A glutamate on a helix of the target sat in the middle of the site, with loops from both antibody chains gathered around it. The target was a DUF7668 domain-containing protein from the Microgenomates group, possibly a single domain of it, and the binder was an antibody Fv. All structures and effects on binding described here came from a structure prediction model, not from experiments.

Target sequence: MDNQTFEQIKKATREVEIALVNGDYISVDSSARKSRLTGEEIKNAIDKYGGKLSLSPESTYNNIYTIEIENSNPKAWAVDLDLWTNGKLSDLTAQLTVVAEERGFIGLIDDIHVL

Starting design: VH: QVQLVQSGAEVKKPGSSVKVSCKASGYTFSAFVLHWVRQAPGQGLEWIGYIYPGNGNAEYNQKFKDKATITADESTNTAYMELSSLRSEDTAVYYCARETLGLDYWGQGTLVTVSS VL: DIQMTQSPSTLSASVGDRVTITCSASSSVFFLHWYQQKPGKAPKLLIYTADSLQSGVPARFSGSGSGTEFTLTISSLQPDDFATYYCHQADSTPYTFGQGTKVEVK

Predicted starting complex, target first:
């Protein structure tokens, strides 16, 4: 994966993290894009885990786990976003699909779970 | 609306200490790192460190680890930076700033002047 | 530590000019941000992540670049744009700023 692609994946992933930390579940609602989690399902998963989401420092993004999804059109990657709670890395993880769309990369939440 | 309001200017003698405050409003204080950045007169910006207010964990630029102590009080939504063993070289404007995508909101700055 | 070097240090320009400021990093940077600062004021975020315009910032400002080389462009300089500009990396601690570029009246 080239640096330009990885940069776009990080950008899309950070936008999702910020939305989640702000409680903006509407902007990350991906249900119109093939039955991914709704904003309500996302909110419920986070509330069930407990604690308050915190935004990770930008310096943590160099180690984001990504895998290209074979035969995807448009091109897409699976990304694990490890969420922070109460100012610490938690075991709560958002699994994303990042899609290379015409206007830019967009992150879609597939699942939120404890590792 | 996000706002960071800092304490007023300080004039200090060499060898003393100063504690600068930064009161946050308009966002969830515990959810975002808050940075301290300094600017000596006529000079550029220099990162001091940051704190997670929710747990008090701070990270420091090694240059300042023996100079600055960063703390936060969640009950008052206020971060603090204490500078110890002040010298004339510590004369600067000190800013607090919130990190999201970059440092998106800054306090107005606090001038600390160290002179005999 | 990632060193950030801006060029030029000072730039004389007139209203209406196209202004270009460059920022070089000693190693690859993704979280590259641009700030504007006027005398006696706090810095203001203009561009985040190399090329994304912060809300409320005029469209004449743009950013480009990746890896180690980045550019801030003001397409048609306005009187309000005479200021000092800083690039900033947040990829690794210590977070570092470029030394600044002062844009002043020609």
């Amino acid at each position: 994966m080239d640096n330009q692609t990885f940069e776009q994946i990080k950008k899309a992933t950070r936008e999702v993290e910020i939305a989640l930390v702000n409680g903006d579940y509407i902007s990350v609602d991906s249900s119109a894009r093939k039955s991914r989690l709704t904003g309500e399902e996302i909110k419920n998963a986070i509330d069930k885990y407990g604690g308050k989401l915190s935004l990770s420092p930008e310096s943590t993004y160099n180690n984001i786990y990504t895998i290209e999804i074979e035969n995807s059109n448009p091109k897409a990657w699976a990304v694990d976003l490890d969420l922070w709670t109460n100012g610490k890395l938690s075991d709560l993880t958002a699994q994303l699909t990042v899609v290379a769309e015409e206007r830019g990369f967009i992150g879609l939440i597939d699942d939120i779970h404890v590792l | 609306q996000v706002q960071l309001v800092q304490s007023g200017a300080e004039v200090k003698k060499p060898g003393s200490s100063v504690k600068v405050s930064c009161k946050a409003s308009g966002y969830t204080f515990s959810a975002f790192v808050l940075h301290w950045v300094r600017q000596a007169p006529g000079q550029g910006l220099e990162w001091i460190g940051y704190i997670y207010p929710g747990n008090g964990n701070a990270e420091y630029n090694q240059k300042f680890k023996d100079k600055a102590t960063i703390t936060a009080d969640e009950s008052t939504n206020t971060a603090y930076m204490e500078l110890s063993s002040l010298r004339s070289e510590d004369t600067a404007v000190y800013y607090c700033a919130r990190e999201t995508l970059g440092l998106d909101y800054w306090g107005q700055g606090t001038l600390v002047t160290v002179s005999s | 530590d990632i060193q950030m070097t801006q060029s030029p240090s000072t730039l004389s320009a007139s209203v209406g000019d196209r202004v270009t400021i460059t920022c070089s990093a000693s190693s690859s940077v993704f979280f590259l941000h641009w700030y504007q600062q006027k005398p006696g004021k706090a810095p203001k975020l203009l561009i985040y992540t190399a090329d994304s315009l912060q809300s409320g910032v005029p469209a004449r400002f743009s950013g480009s670049g990746s890896g180690t080389e980045f550019t801030l462009t003001i397409s048609s300089l306005q009187p309000d744009d005479f200021a000092t500009y800083y690039c900033h990396q947040a990829d690794s601690t210590p977070y570092t700023f470029g030394q600044g570029t002062k844009v002043e009246v020609k």

Binder residues are marked HC for the heavy chain or LC for the light chain, and unmarked residues belong to the target. Numbering runs sequentially along each chain and follows no antibody scheme.

In the starting model, that glutamate, Glu58, formed hydrogen bonds with LC His33 and the backbone of HC Gly102. To one side, a helix presented Lys11 to the light chain and Arg14 and Ile18 to CDR-H3. To the other, CDR-H1 and CDR-H2 covered loops bearing Leu55, Pro57, Trp84 and Gly87. Each mutant was compared with the parent, meaning the best design up to that point.

HC N55T + LC D51K ranked lower than the starting design. HC Asn55 had hydrogen-bonded to the backbone of Asn86 and Gly87, and LC Asp51 had formed a salt bridge with Lys11. The mutant could not be placed reliably, so its contacts were unknown. A lysine facing Lys11 would plausibly turn attraction into repulsion, although the threonine may have contributed as well.

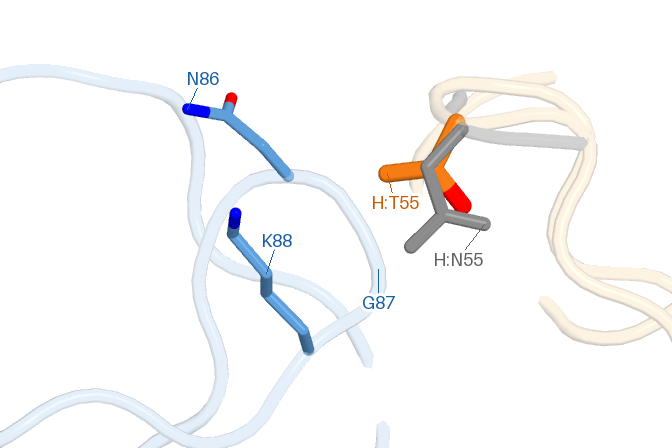
HC N55T beside Asn86, Gly87 and Lys88, with the old side chain in gray, the new one in orange and target residues in blue. The close-ups each come from a single predicted structure, whose polar contacts are dashed; the description keeps to bonds found in a majority of the models.

HC E99T + LC F30R was expected to reduce affinity. In the parent, HC Glu99 paired with Arg14, while LC Phe30 lay against Glu7, Lys10 and Lys11. No dependable pose emerged for the mutant. Removing an acid and adding a base next to this lysine- and arginine-bearing helix probably made a poor electrostatic match.

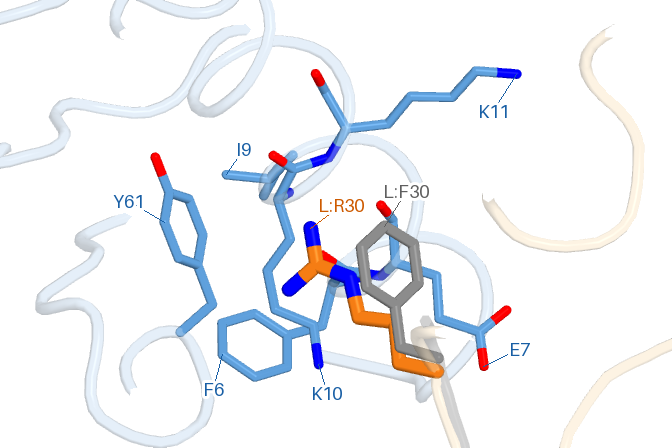
LC F30R near Glu7, Lys10 and Lys11, with the mutant laid onto the parent's pose.

HC A31G + HC T100F came out ahead in the prediction and became the parent. HC Ala31 had shared a backbone hydrogen bond with Leu55, whereas the glycine only grazed that region. HC Phe100 still rested on Leu55 but lacked the threonine's backbone bond to Arg14. Elsewhere, HC Val33 reached Pro57, LC Phe31 reached Arg14 and LC Asp91 paired with Lys10, while HC Phe32 left Val21 and Leu55 and HC Glu99 lost its salt bridge. This mixed exchange did not clearly explain the gain.

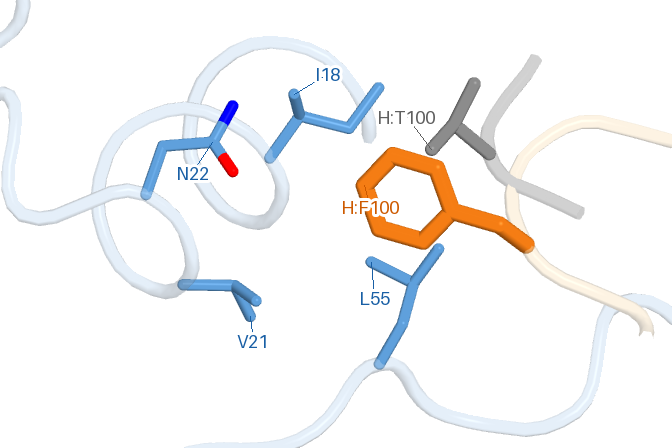
HC T100F among Ile18, Val21, Asn22 and Leu55.

HC Y52L + HC N55S gave a large predicted gain, and both mutations were carried forward. HC Tyr52 had hydrogen-bonded to Ser54 and the Leu55 backbone and leaned on Pro57, Trp84 and Gly87, but the leucine kept only Trp84. HC Ser55 gave up the asparagine's bond to the Gly87 backbone and just brushed Lys88. With contacts being lost, the reason was not evident. Smaller side chains may have let CDR-H2 settle more easily against the target's loops.

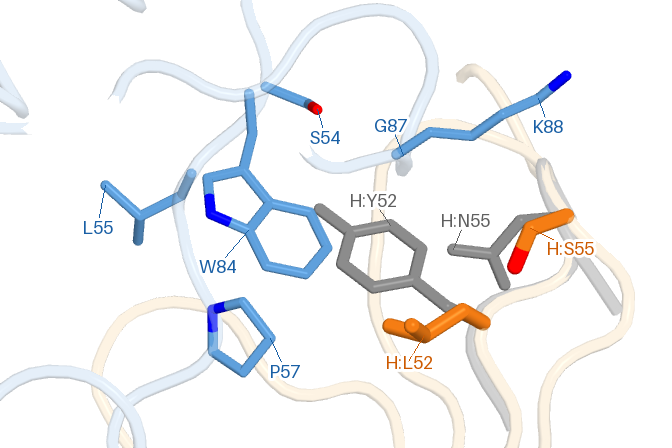
HC Y52L + HC N55S with Ser54, Leu55, Pro57, Trp84, Gly87 and Lys88.

With LC A90Y + LC S92Q, predicted affinity was much lower. LC Tyr90 touched Glu58, as the alanine had, and found no further partner for its ring. LC Gln92 lost the serine's faint contact with Asn62. A likely reading was that the crowded space around Glu58 had little room for tyrosine, though neither mutation was tested alone.

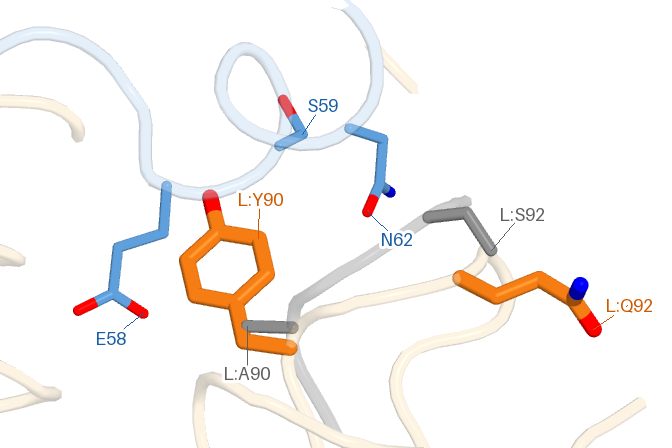
LC A90Y + LC S92Q next to Glu58, Ser59 and Asn62.

HC G102F + LC F31D fell far behind in the prediction. The backbone of HC Gly102 had bonded to Glu58, and the ring of LC Phe31 had lain against Arg14, Glu58 and Tyr61. The model found no convincing arrangement for the mutant. Both mutations were suspect, since one put bulk where there had been no side chain and the other replaced an aromatic surface with a negative charge near Glu58.

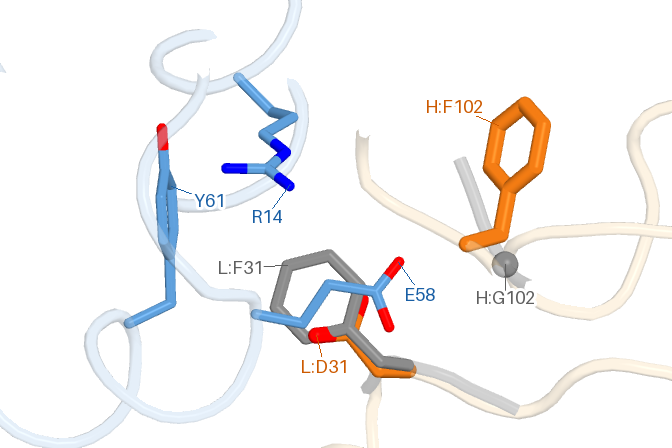
HC G102F + LC F31D around Arg14, Glu58 and Tyr61, with the mutant superimposed on the parent's pose.

For HC G31M + HC G54L, the result was a large predicted loss. Both glycines had only skimmed the target. HC Met31 now lay against Lys52, Ser54 and Asn86, and HC Leu54 against Lys88, so the ranking fell even as contact grew. Long hydrophobic side chains may have covered these polar groups without replacing their hydrogen bonds to water.

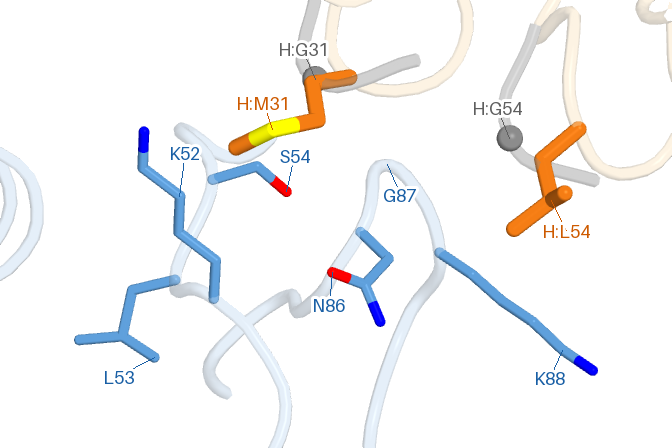
HC G31M + HC G54L facing Lys52, Ser54, Asn86 and Lys88.

HC V33P + LC F31R ranked far lower. The mutations removed the valine that sat on Pro57 and the ring that met Arg14, Glu58 and Tyr61, and the resulting pose was too uncertain to read. Proline could have distorted CDR-H1, and arginine could have been repelled by Arg14 despite having Glu58 nearby.

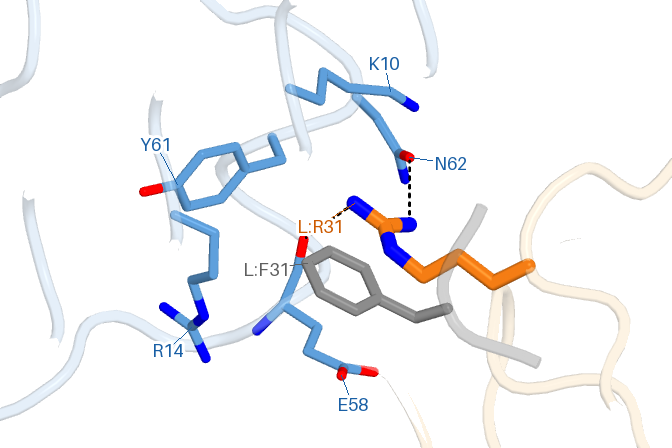
LC F31R with Lys10, Arg14, Glu58, Tyr61 and Asn62.

HC F100T + LC A90G left predicted affinity about the same, and the parent was kept. The restored HC Thr100 stayed on Leu55 and recovered its backbone bond to Arg14, while LC Gly90 traded packing against Glu58 for a backbone bond with Ser59. HC Gly31 bonded to Leu55, and HC Phe32 returned to Val21 and Leu55. Possibly offsetting this, LC Ser28 lost a hydrogen bond to Glu7 and LC Phe31 came off Arg14.

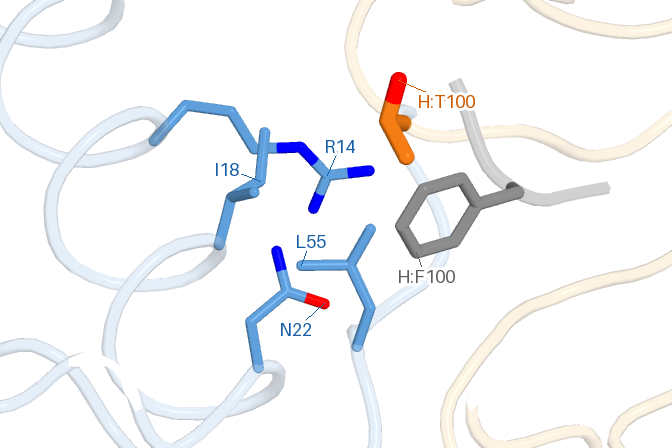
HC F100T beside Arg14, Ile18, Asn22 and Leu55.

HC G31T + HC L101F brought a predicted loss. HC Thr31 made a backbone bond with Leu55 that the parent's glycine lacked, and CDR-H2 gained contact with Pro57 and Gly87. However, HC Leu101 had spanned Ile18 and Leu55, and the phenylalanine reached only Ile18. The new ring, here adjacent to HC Phe100, may have been poorly seated, but the contacts did not settle which mutation was responsible.

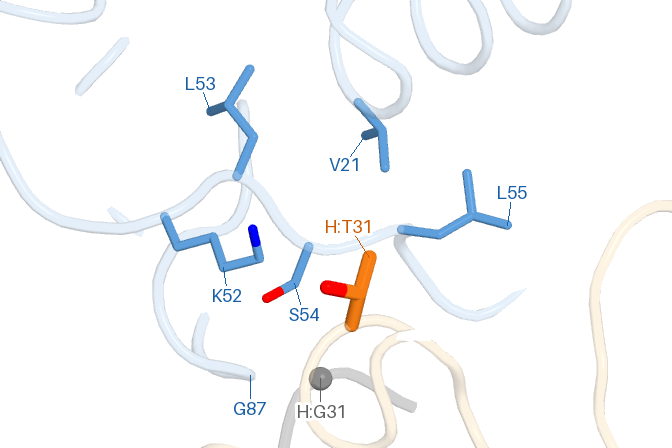
HC G31T near Val21, Lys52, Ser54 and Leu55.

HC F100T + HC L101F was expected to enhance affinity, and this mutant became the parent. Where the leucine had touched Ile18 and Leu55, HC Phe101 stretched along the helix over Lys11, Arg14, Glu15 and Ile18. The long carbon stems of such charged residues can offer a good surface for a ring. HC Thr100 kept Leu55 and regained the backbone bond to Arg14, and CDR-H1 closed back onto Val21 and Leu55, although light-chain hydrogen bonds to Glu7 were lost. Each mutation had appeared with another partner without a gain, which suggested that the ring needed the smaller neighbor to fit.

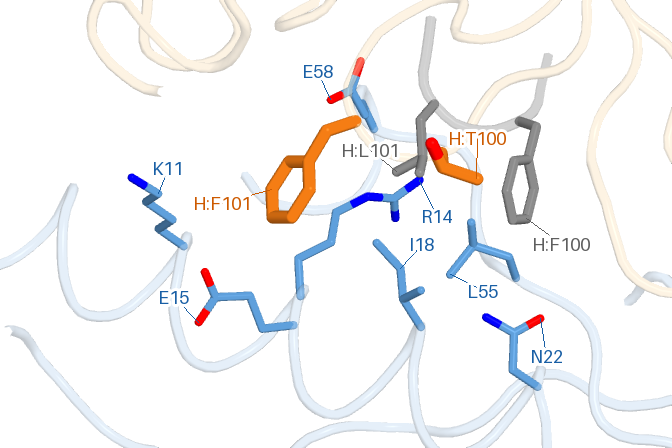
HC F100T + HC L101F with Lys11, Arg14, Glu15, Ile18 and Leu55.

HC F101L + LC Y95F came out far behind in the prediction. HC Leu101 held Arg14 and Ile18 but no longer reached Lys11 or Glu15. Lacking the hydroxyl, LC Phe95 still touched Ser59 but lost the hydrogen bonds to its side chain and to the backbone of Glu58 and Ser59. The backbone bond from LC Ala90 to Ser59 also disappeared. Reduced coverage of the helix and the loss of these polar links could both have mattered.

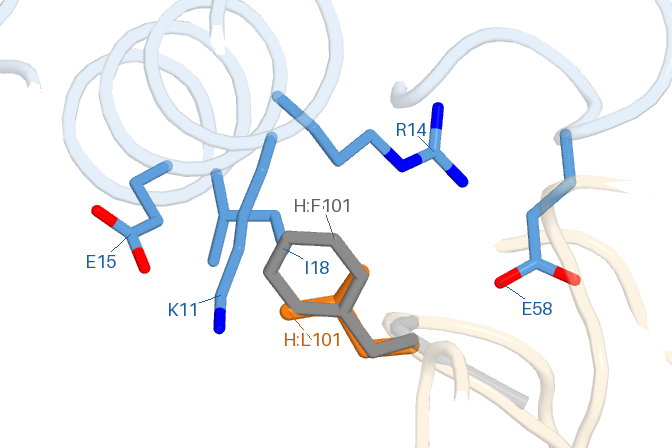
HC F101L opposite Lys11, Arg14, Glu15 and Ile18.

HC G31V + HC G54A ranked about level with the parent and was not adopted. HC Val31 preserved the backbone bond with Leu55 and added contact with Val21, Lys52, Leu53 and Ser54. HC Ala54 settled against Asn86, which the glycine had hardly reached. This edge seemed to accept modest side chains better than the earlier methionine and leucine, without rewarding the extra contact.

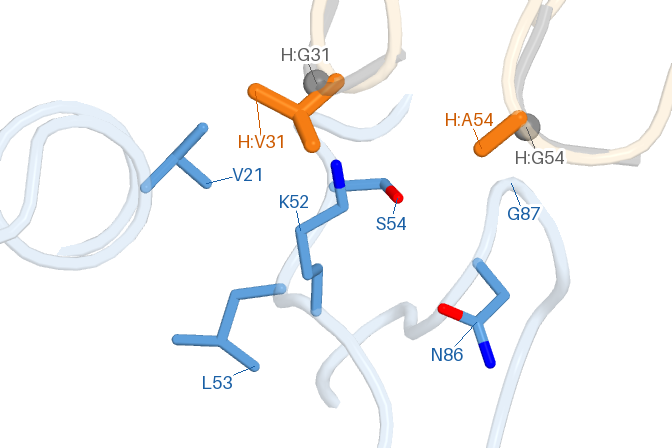
HC G31V + HC G54A alongside Val21, Lys52, Leu53, Ser54 and Asn86.

After HC L52S + LC F30L, predicted affinity was essentially unchanged, so the parent stayed. HC Ser52 kept Gly87 but let go of Pro57 and Trp84. LC Leu30 held Glu7 and Lys10 and exchanged Lys11 for Asn3 and Phe6. Other light-chain residues gained contacts along that helix, perhaps making up for the loss of the salt bridge from HC Glu99 to Arg14 and of a bond from LC Tyr95 to Ser59.

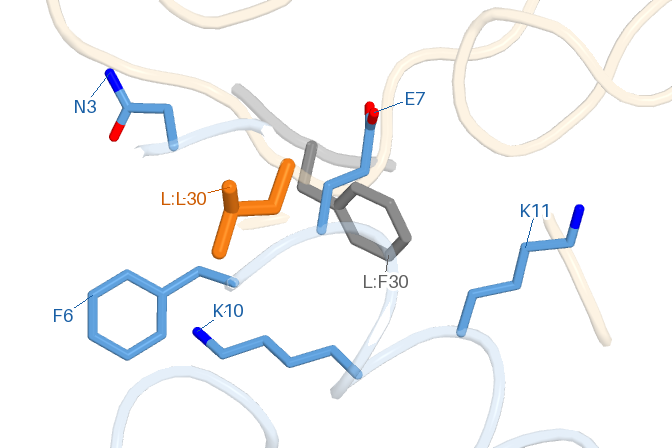
LC F30L against Asn3, Phe6, Glu7, Lys10 and Lys11.

HC L52V + LC Y95N made no appreciable difference to the prediction and was not carried forward. HC Val52 retained Trp84 and Gly87 but not Pro57, and the backbone of HC Ser30 gained a bond to Ser54. LC Asn95 had no consistent contact in place of the tyrosine's bonds to Glu58 and Ser59. Those bonds thus appeared dispensable here, which pointed toward HC F101L as the likelier cause of the earlier large loss, without proving it.

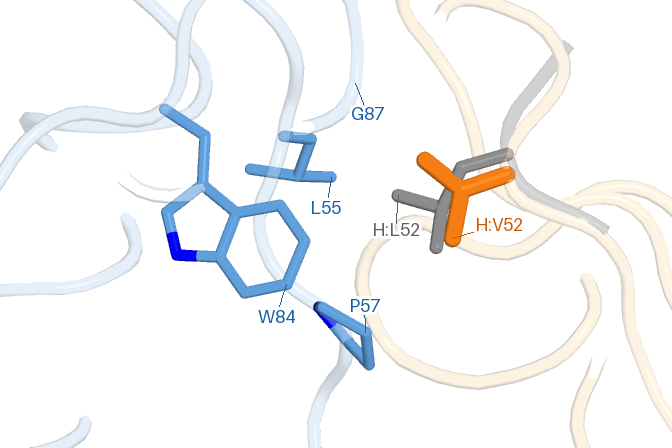
HC L52V close to Leu55, Pro57, Trp84 and Gly87.

HC F101Y + LC D91L ranked lower. HC Tyr101 remained on Arg14, Glu15 and Ile18 but missed Lys11, and LC Leu91 merely leaned on Asn62, to which the aspartate's backbone had bonded. LC Phe30 also left Lys11, and LC Phe31 shifted from Arg14 to Lys10. The added hydroxyl may have unsettled the fit along the helix, or leucine may have suited the polar surroundings of Asn62 less well.

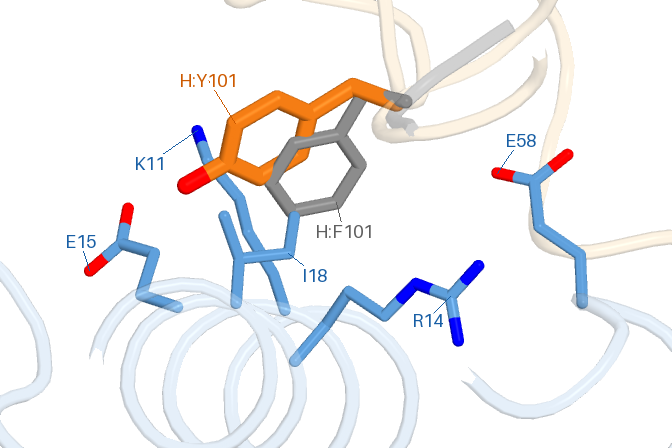
HC F101Y with Lys11, Arg14, Glu15 and Ile18.

HC G102H + LC F31E was expected to reduce affinity sharply. HC His102 lost the glycine's backbone bond to Glu58 and found no stable partner. LC Glu31 gave up Arg14 and Tyr61 and put its negative charge close to Glu58. The Fv shifted, with CDR-H1 gaining Ile18 and Asn22 while HC Val33 and HC Tyr50 left Pro57. Crowding and repulsion at Glu58 probably drove the move, though their shares could not be separated.

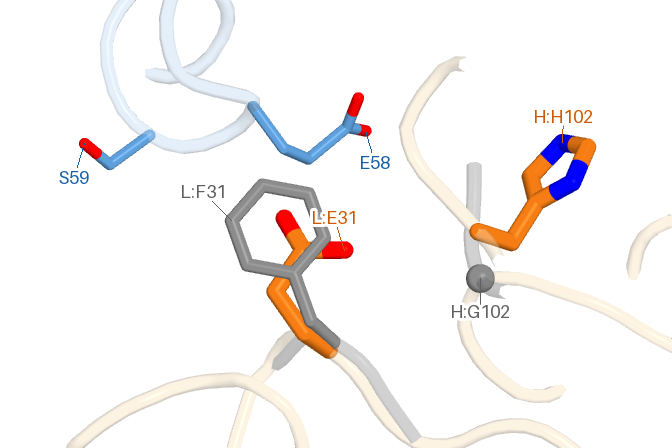
HC G102H + LC F31E by Glu58 and Ser59, with the parent laid onto the mutant's pose.

The best design overall was the one produced by HC F100T + HC L101F. It ranked far higher than the start and had a confidently predicted interface. Because HC Thr100 had been restored, its net mutations were HC A31G + HC Y52L + HC N55S + HC L101F, with the light chain unchanged.

Final design: VH: QVQLVQSGAEVKKPGSSVKVSCKASGYTFSGFVLHWVRQAPGQGLEWIGYILPGSGNAEYNQKFKDKATITADESTNTAYMELSSLRSEDTAVYYCARETFGLDYWGQGTLVTVSS VL: DIQMTQSPSTLSASVGDRVTITCSASSSVFFLHWYQQKPGKAPKLLIYTADSLQSGVPARFSGSGSGTEFTLTISSLQPDDFATYYCHQADSTPYTFGQGTKVEVK

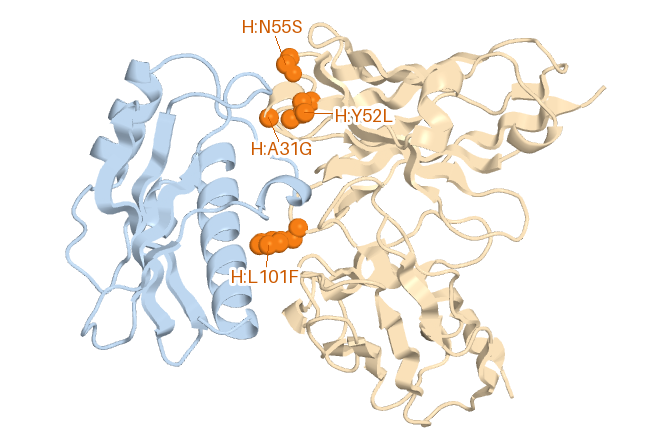
The whole final complex, with the target in pale blue, the binder in pale orange and side chains that differ from the start as orange spheres.

Taken together, the predictions favored a close fit around Glu58, made by a small HC Gly102 and LC Ala90, a hydrogen-bonding LC His33 and an aromatic LC Phe31. Along the helix from Glu7 to Ile18, they favored HC Phe101 next to HC Thr100, supported by a hydrophobic residue at LC position 30 and by the acids LC Asp51 and HC Glu99 facing Lys11 and Arg14. Against the loops bearing Leu55, Pro57 and Trp84, they preferred compact side chains: glycine or valine at HC position 31, leucine or something smaller at HC position 52, and serine at HC position 55. Since mutations always came in pairs, these preferences remained inferences. The changes to avoid, according to the predictions, were a charge at LC position 31, bulk at HC position 102 or LC position 90, added positive charge facing Lys11, proline at HC position 33, and long hydrophobic side chains on the polar rim near Lys52 and Lys88.